# Substitutions in a nanobody against a helix-turn-helix regulator

A phenylalanine on a helix, with an aspartate and a histidine nearby, marked the binding site on the target, a helix-turn-helix transcriptional regulator from Bacteroidota. All structures and binding outcomes here were predicted from modeled complexes, not measured.

Target sequence: MKTNACSFNKNPHPSPSASLKAIADTIYVIGGKWRLQIIVAVSERPRRFNELQRLLTGISARVLSNELKELELIGFIVRRVDAQTTPVLINYTLADYSFSLHEVVQAMIRWGLSHQELVKHSKP

Starting nanobody: QVQLVESGGGLVQPGGSLRLSCAASGFNFSESLMAWFRQAPGKEREGVSWLLSSGTPYTYVDSVKDRFTISRHNANNTVYLQMNMLKPEDTAIYYCAAREYATLFLGESNLDYWGQGTQVTVSS

Folding the sequences together gives this model.
Amino acid sequence: MKTNACSFNKNPHPSPSASLKAIADTIYVIGGKWRLQIIVAVSERPRRFNELQRLLTGISARVLSNELKELELIGFIVRRVDAQTTPVLINYTLADYSFSLHEVVQAMIRWGLSHQELVKHSKP
Amino acid sequence: QVQLVESGGGLVQPGGSLRLSCAASGFNFSESLMAWFRQAPGKEREGVSWLLSSGTPYTYVDSVKDRFTISRHNANNTVYLQMNMLKPEDTAIYYCAAREYATLFLGESNLDYWGQGTQVTVSS
Repeated sequence: MKTNACSFNKNPHPSPSASLKAIADTIYVIGGKWRLQIIVAVSERPRRFNELQRLLTGISARVLSNELKELELIGFIVRRVDAQTTPVLINYTLADYSFSLHEVVQAMIRWGLSHQELVKHSKP
Repeated sequence: QVQLVESGGGLVQPGGSLRLSCAASGFNFSESLMAWFRQAPGKEREGVSWLLSSGTPYTYVDSVKDRFTISRHNANNTVYLQMNMLKPEDTAIYYCAAREYATLFLGESNLDYWGQGTQVTVSS
């Protein structure tokens, strides 16, 4: 009936080499300057291309286009066409698979906020 | 226009079960993130369970894991919370909440629509 941690908990603390492999695989999928930022931006609400470009200061249209295609291919976002509008409206929304990143993104945000506080209170 | 109407609350003995229902209208239910929150007397409202548009439960607050099950029936625009092995600590007003699209952020500020709540009392 129930599974308990003792029954199925084999190794909650992977070795250093297994950890390195796991991190490398993670970076391969979600690494880079823009990818997670795009995911966070569409998580707040549906976004059009130009909205994303404005939110992600410094991204070129070419880079944004490539990142959106990759995120859609991986299954993190959905490109939605609303053909009922004039002109036709294209939005990007979060796909359900992106929930697999929830704890990762939350941890990165917590670390980032803590780091920013450290920097703000440090002497130059 | 948007309505979330909870039902199924009541008085139940410890160890008992209740099934809450939430009837939704006025928004795109089939693509929505649905959630249950609860507020115990004198406490802050807390998230209980979250359900992806696909019908996959995303997560549960630790205190209800393995006892509560969230589900949805898109044809009827209804979300359910099956509550088993109820404890006095589960006594609260239970709220249905919704957001039209997936988000990585599960706090109550990220839910757009709220029901008026249904009382659950667990007492001998």

Numbering is sequential along each chain and follows no antibody scheme. The nanobody's CDR2 loop lay against target Asp96 and Phe99, CDR1 reached target Arg80, and CDR3 covered the helices bearing target Ser43 and His102. Every substitution was made in the nanobody, on the best design so far, called the baseline.

(1) Leu106Thr, in CDR3, was predicted to strengthen binding. Leucine had rested against target His102, whereas threonine touched both His102 and Phe99. Elsewhere, the backbone of binder Ser53 gained a hydrogen bond to target Asp96. A shorter, partly polar side chain may have fitted better beside these rings. This design became the baseline.

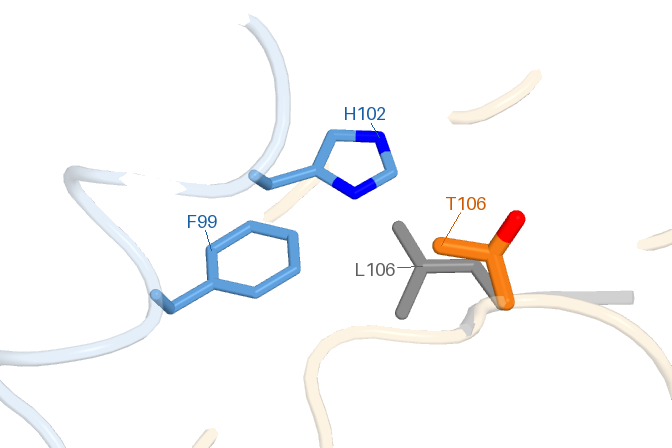
Leu106Thr, with the old side chain in gray, the new one in orange, and target Phe99 and His102 in blue. Only one of the repeated predictions is pictured each time, with dashes for its possible hydrogen bonds; the discussion ignores those that don't recur across predictions.

(2) Tyr101Arg with Leu104Asp, both in CDR3, ranked far worse. The tyrosine had contacted target Pro46, Arg80 and Thr93, and the leucine had nestled among target Ser43, Leu94, Leu101 and Val105. The variant could not be placed reliably. A positive charge near arginine and a carboxylate among hydrophobic groups were both plausible costs.

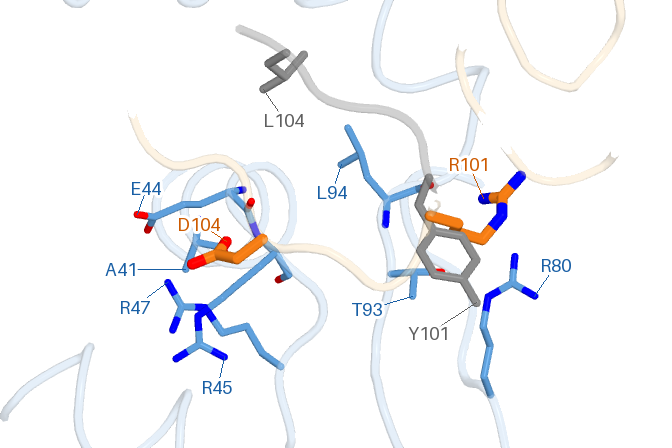
Leu104Asp and Tyr101Arg laid onto the baseline pose, with target Arg80, Thr93 and Leu94.

(3) The calculation strongly disfavored Leu52Phe, Ser53Thr, Tyr101Arg and Thr103Val together. In the baseline, binder Leu52 lay against target Asp96 and Phe99, while binder Ser53 and Thr103 hydrogen-bonded to target Asp96 and Ser43, respectively. Valine lacks threonine's hydroxyl, and arginine again displaced the tyrosine ring, but with no dependable structure the cause remained open.

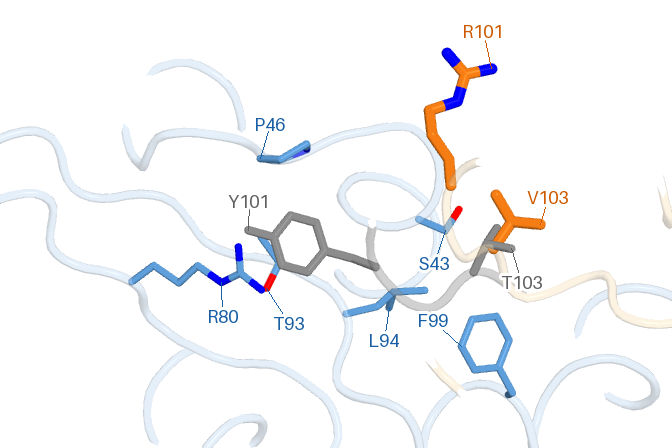
Thr103Val and Tyr101Arg, with target Ser43, Pro46 and Arg80.

(4) Ala102Leu, in CDR3, greatly underperformed in silico. Alanine's methyl group had touched target Leu94, and the new complex was too uncertain to interpret. The larger side chain may have lacked room in this particular baseline.

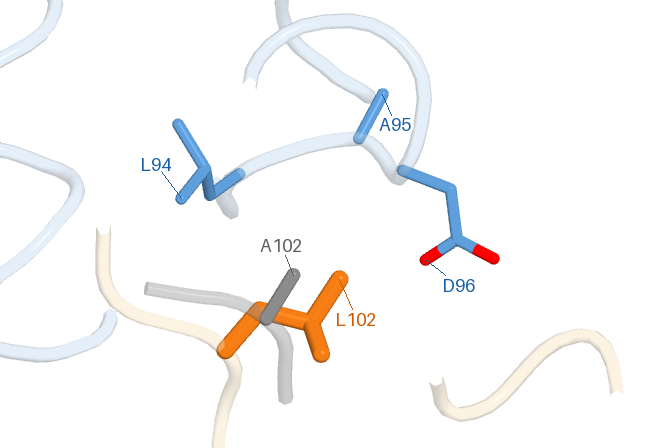
Ala102Leu beside target Leu94, Ala95 and Asp96.

(5) Glu31Tyr in CDR1 with Phe105Thr in CDR3 was predicted to weaken binding sharply. The first removed the charge that formed a salt bridge with target Arg80, and the second removed a ring lying against target Val40 and Ser43. No trustworthy pose emerged, and either loss could have mattered.

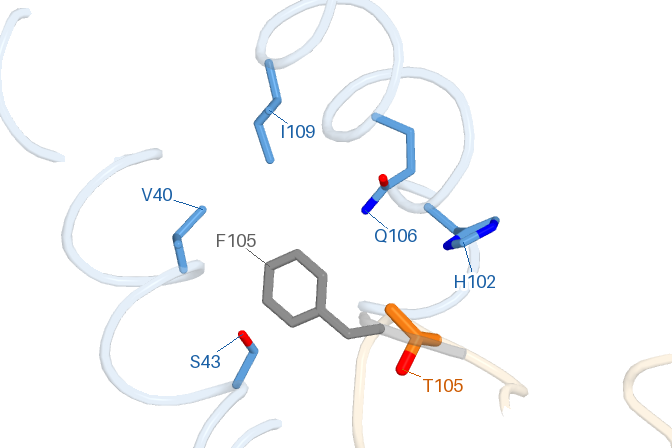
Phe105Thr, with target Val40, Ser43, Gln106 and Ile109.

(6) Phe105His alone ranked far worse. Histidine kept a flat ring but was smaller and more polar. Although its contacts could not be established, the result suggested that the surface around target Val40 preferred a large nonpolar partner.

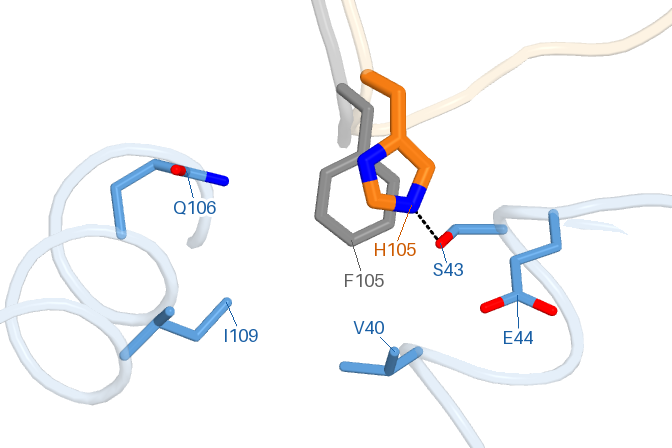
Phe105His, with target Val40, Ser43 and Ile109.

(7) Glu31Asn, Trp50Leu, Ser53Arg and Tyr58Gln together underperformed in silico. The new arginine formed a salt bridge with target Asp96, but the bridge to target Arg80 disappeared, as did the hydrogen bonds from binder Ser54 to Asp96. Both replaced aromatic residues had leaned on target Phe99, which the leucine left and the glutamine only grazed. One new charge pair apparently could not repay these losses.

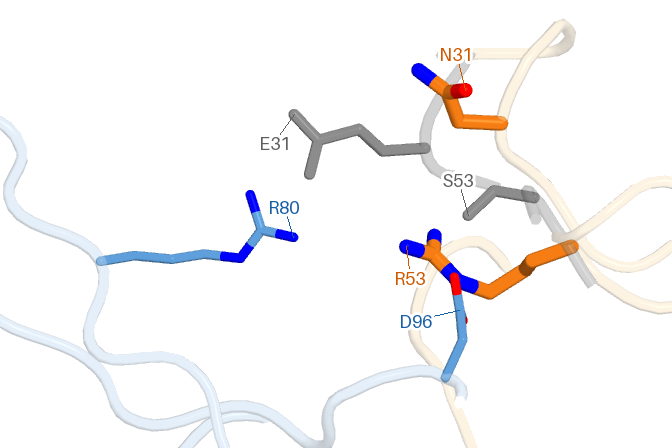
Ser53Arg and Glu31Asn, with target Asp96 and Arg80.

(8) Thr103Val with Phe105Asn was heavily disfavored by the calculation. The pair removed a hydroxyl beside target Ser43 and offered target Val40 an amide in place of a hydrophobic ring. Both changes seemed poorly matched to their surroundings, though no credible pose was available to confirm this.

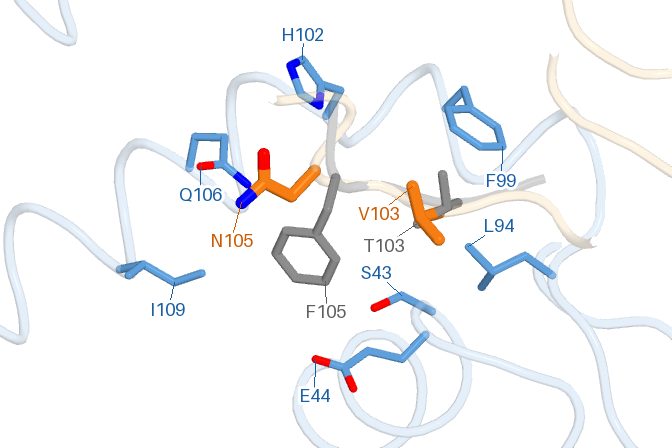
Thr103Val and Phe105Asn, with target Ser43, Gln106 and Ile109.

(9) Tyr101Phe with Thr103Ser ranked far below the baseline. Phenylalanine retained the packing against target Pro46, Arg80 and Thr93, and serine retained the hydrogen bonds to target Ser43. Only the packing of binder Ser54 against target Asp96 was lost, so the contacts did not explain so large a decline.

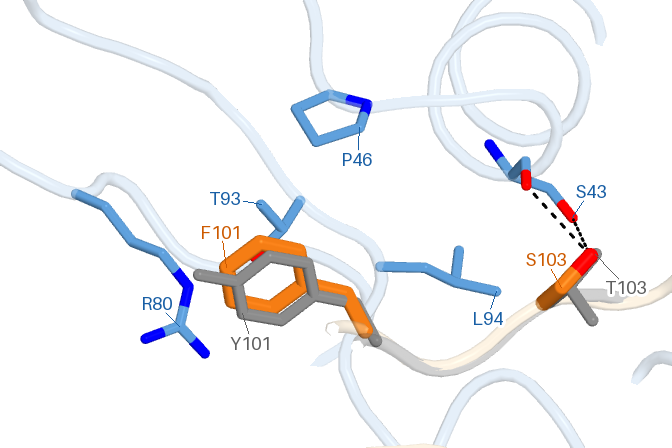
Tyr101Phe and Thr103Ser, with target Ser43, Pro46, Arg80 and Thr93.

(10) Glu31Asp, Leu52Gly, Leu104Ile and Gly107Ser together outperformed the baseline in silico. Aspartate preserved the salt bridge to target Arg80. Isoleucine kept the backbone hydrogen bonds to target Ser43 and His102 and the contact with Val105, while its other packing moved to Ile39 and Ser98. The new serine made no lasting contact. Glycine gave up most of leucine's packing, and binder Trp50 left target Phe99, but binder Tyr58 gained a hydrogen bond to target Asp96 and binder Thr59 reached Phe99. Less bulk may have let CDR2 settle differently, although no substitution was tested separately. All four were carried forward.

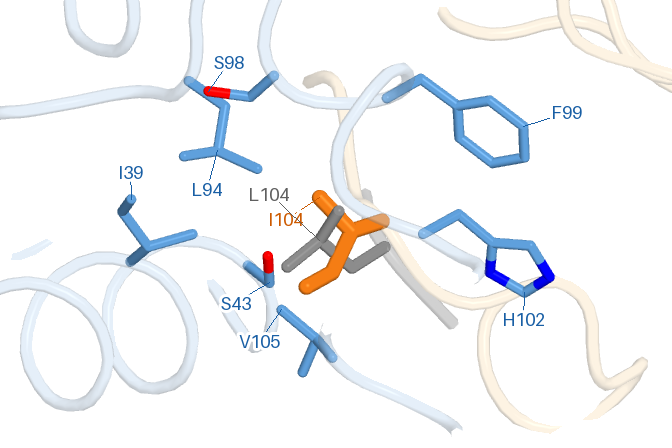
Leu104Ile among target Ile39, Ser43, Ser98, His102 and Val105.

(11) Ser54Thr, Arg99Leu, Tyr101Asp and Ala102Asp were predicted to weaken binding greatly. Binder Arg99 had hydrogen-bonded to the backbone of target Ser43 and Glu44, which a leucine side chain cannot do. The aspartates introduced charge where uncharged residues had met target Pro46 and Leu94. These were possible liabilities, but the variant's placement was unresolved.

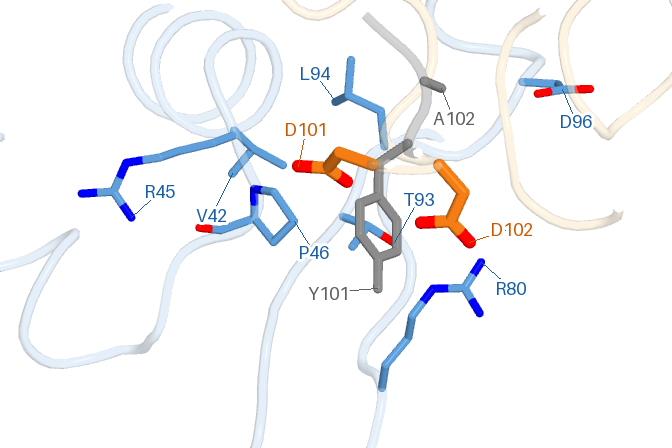
Tyr101Asp and Ala102Asp laid onto the baseline pose, with target Pro46, Arg80, Leu94 and Asp96.

(12) Ser54Asn with Thr106Leu ranked worse. Asparagine touched target Asp96 without serine's hydrogen bonds, while leucine still met target Phe99 and His102 and added a backbone hydrogen bond to the latter. The pose shifted, and binder Thr59 lost target Phe99. The result agreed with the preference for threonine in design 1, without isolating it.

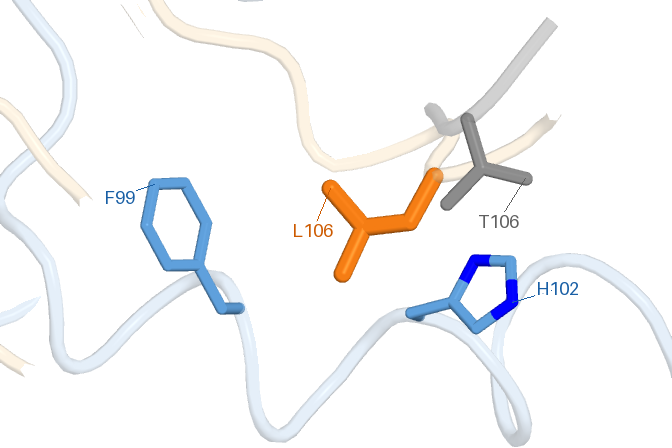
Thr106Leu beside target Phe99 and His102.

(13) The calculation disfavored Asn28Thr with Ile104Leu. Binder position 28, in CDR1, made no persistent contact in either form. Leucine reached further than isoleucine, adding target Val40, Leu94 and Leu101, but binder Thr59 and Thr106 lost target Phe99 and His102, respectively. Broader local packing may have come at the expense of fit elsewhere.

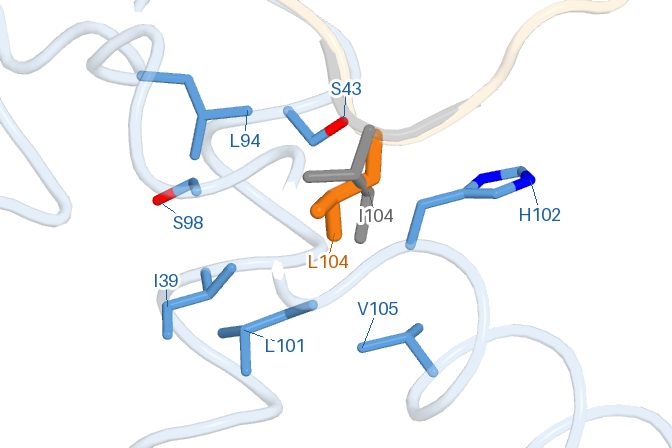
Ile104Leu among target Ile39, Leu94, Leu101 and Val105.

(14) Ser54Asn with Ala102Leu was predicted to strengthen binding. Leucine extended alanine's contact with target Leu94 to Ala95 and Asp96. Asparagine lay against Asp96, keeping the backbone hydrogen bond but not the side-chain one. Both substitutions had appeared in poorer designs, so context evidently mattered. Perhaps the earlier Leu52Gly had made room near target Asp96, or the two new residues suited each other. This design became the baseline.

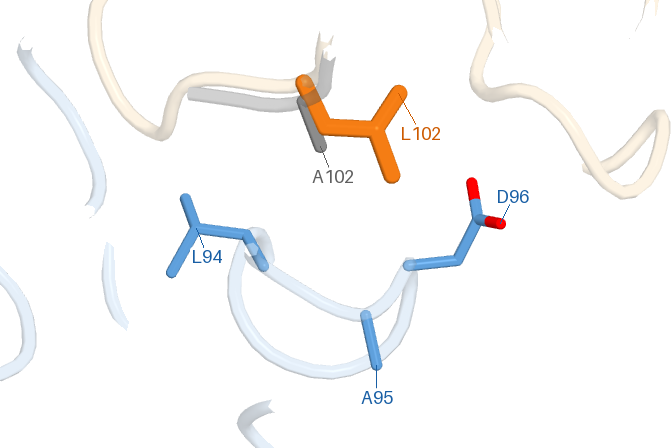
Ala102Leu, with target Leu94, Ala95 and Asp96.

(15) Asn54Ser, Tyr58Phe, Leu102Pro and Ile104Leu together ranked far worse. Serine regained its side-chain hydrogen bond to target Asp96, but phenylalanine, lacking a hydroxyl, lost the one tyrosine had made. Proline abandoned target Leu94 through Asp96 for Phe99, and leucine traded target Ser98 for Ser43 and Leu94. Binder Thr59 and Thr106 both lost target Phe99. Any of these changes could have contributed.

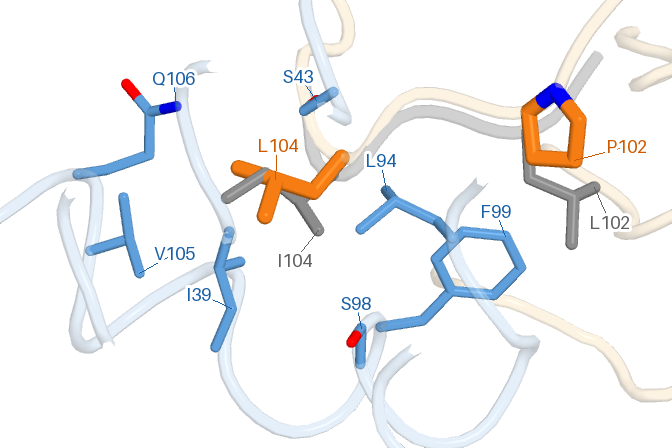
Ile104Leu and Leu102Pro, with target Ser43, Leu94, Ser98, Phe99 and Val105.

Design 14 was the best overall, ranking far above the start with a confidently modeled interface. It carried Glu31Asp, Leu52Gly, Ser54Asn, Ala102Leu, Leu104Ile, Leu106Thr and Gly107Ser.

Final nanobody: QVQLVESGGGLVQPGGSLRLSCAASGFNFSDSLMAWFRQAPGKEREGVSWLGSNGTPYTYVDSVKDRFTISRHNANNTVYLQMNMLKPEDTAIYYCAAREYLTIFTSESNLDYWGQGTQVTVSS

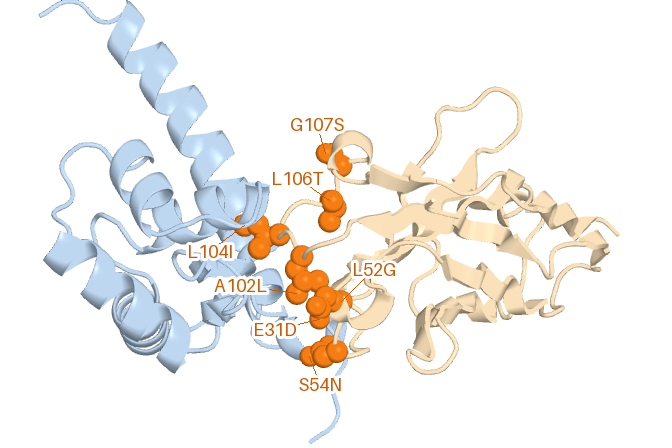
The final complex, with the target in pale blue, the binder in pale orange, and side chains that differ from the start as orange spheres.

The predictions favored a binder with a hydrophobic CDR3 center: Ile104 against target Ser98 and Val105, Phe105 against target Val40 and Ile109, and, only in a suitable background, Leu102 along target Leu94 to Asp96. Around it, they favored binder Tyr101 on target Pro46, hydrogen bonds from binder Arg99 and Thr103 to target Ser43, and a compact Thr106 beside target Phe99 and His102. The preferred designs also kept an acidic residue at binder position 31 for target Arg80, and hydrogen-bond donors at binder positions 53, 54 and 58 for target Asp96. The calculation disfavored smaller polar residues at binder position 105, as well as combinations that put charge at 101, 102 or 104 or replaced Tyr101 and Thr103, even conservatively.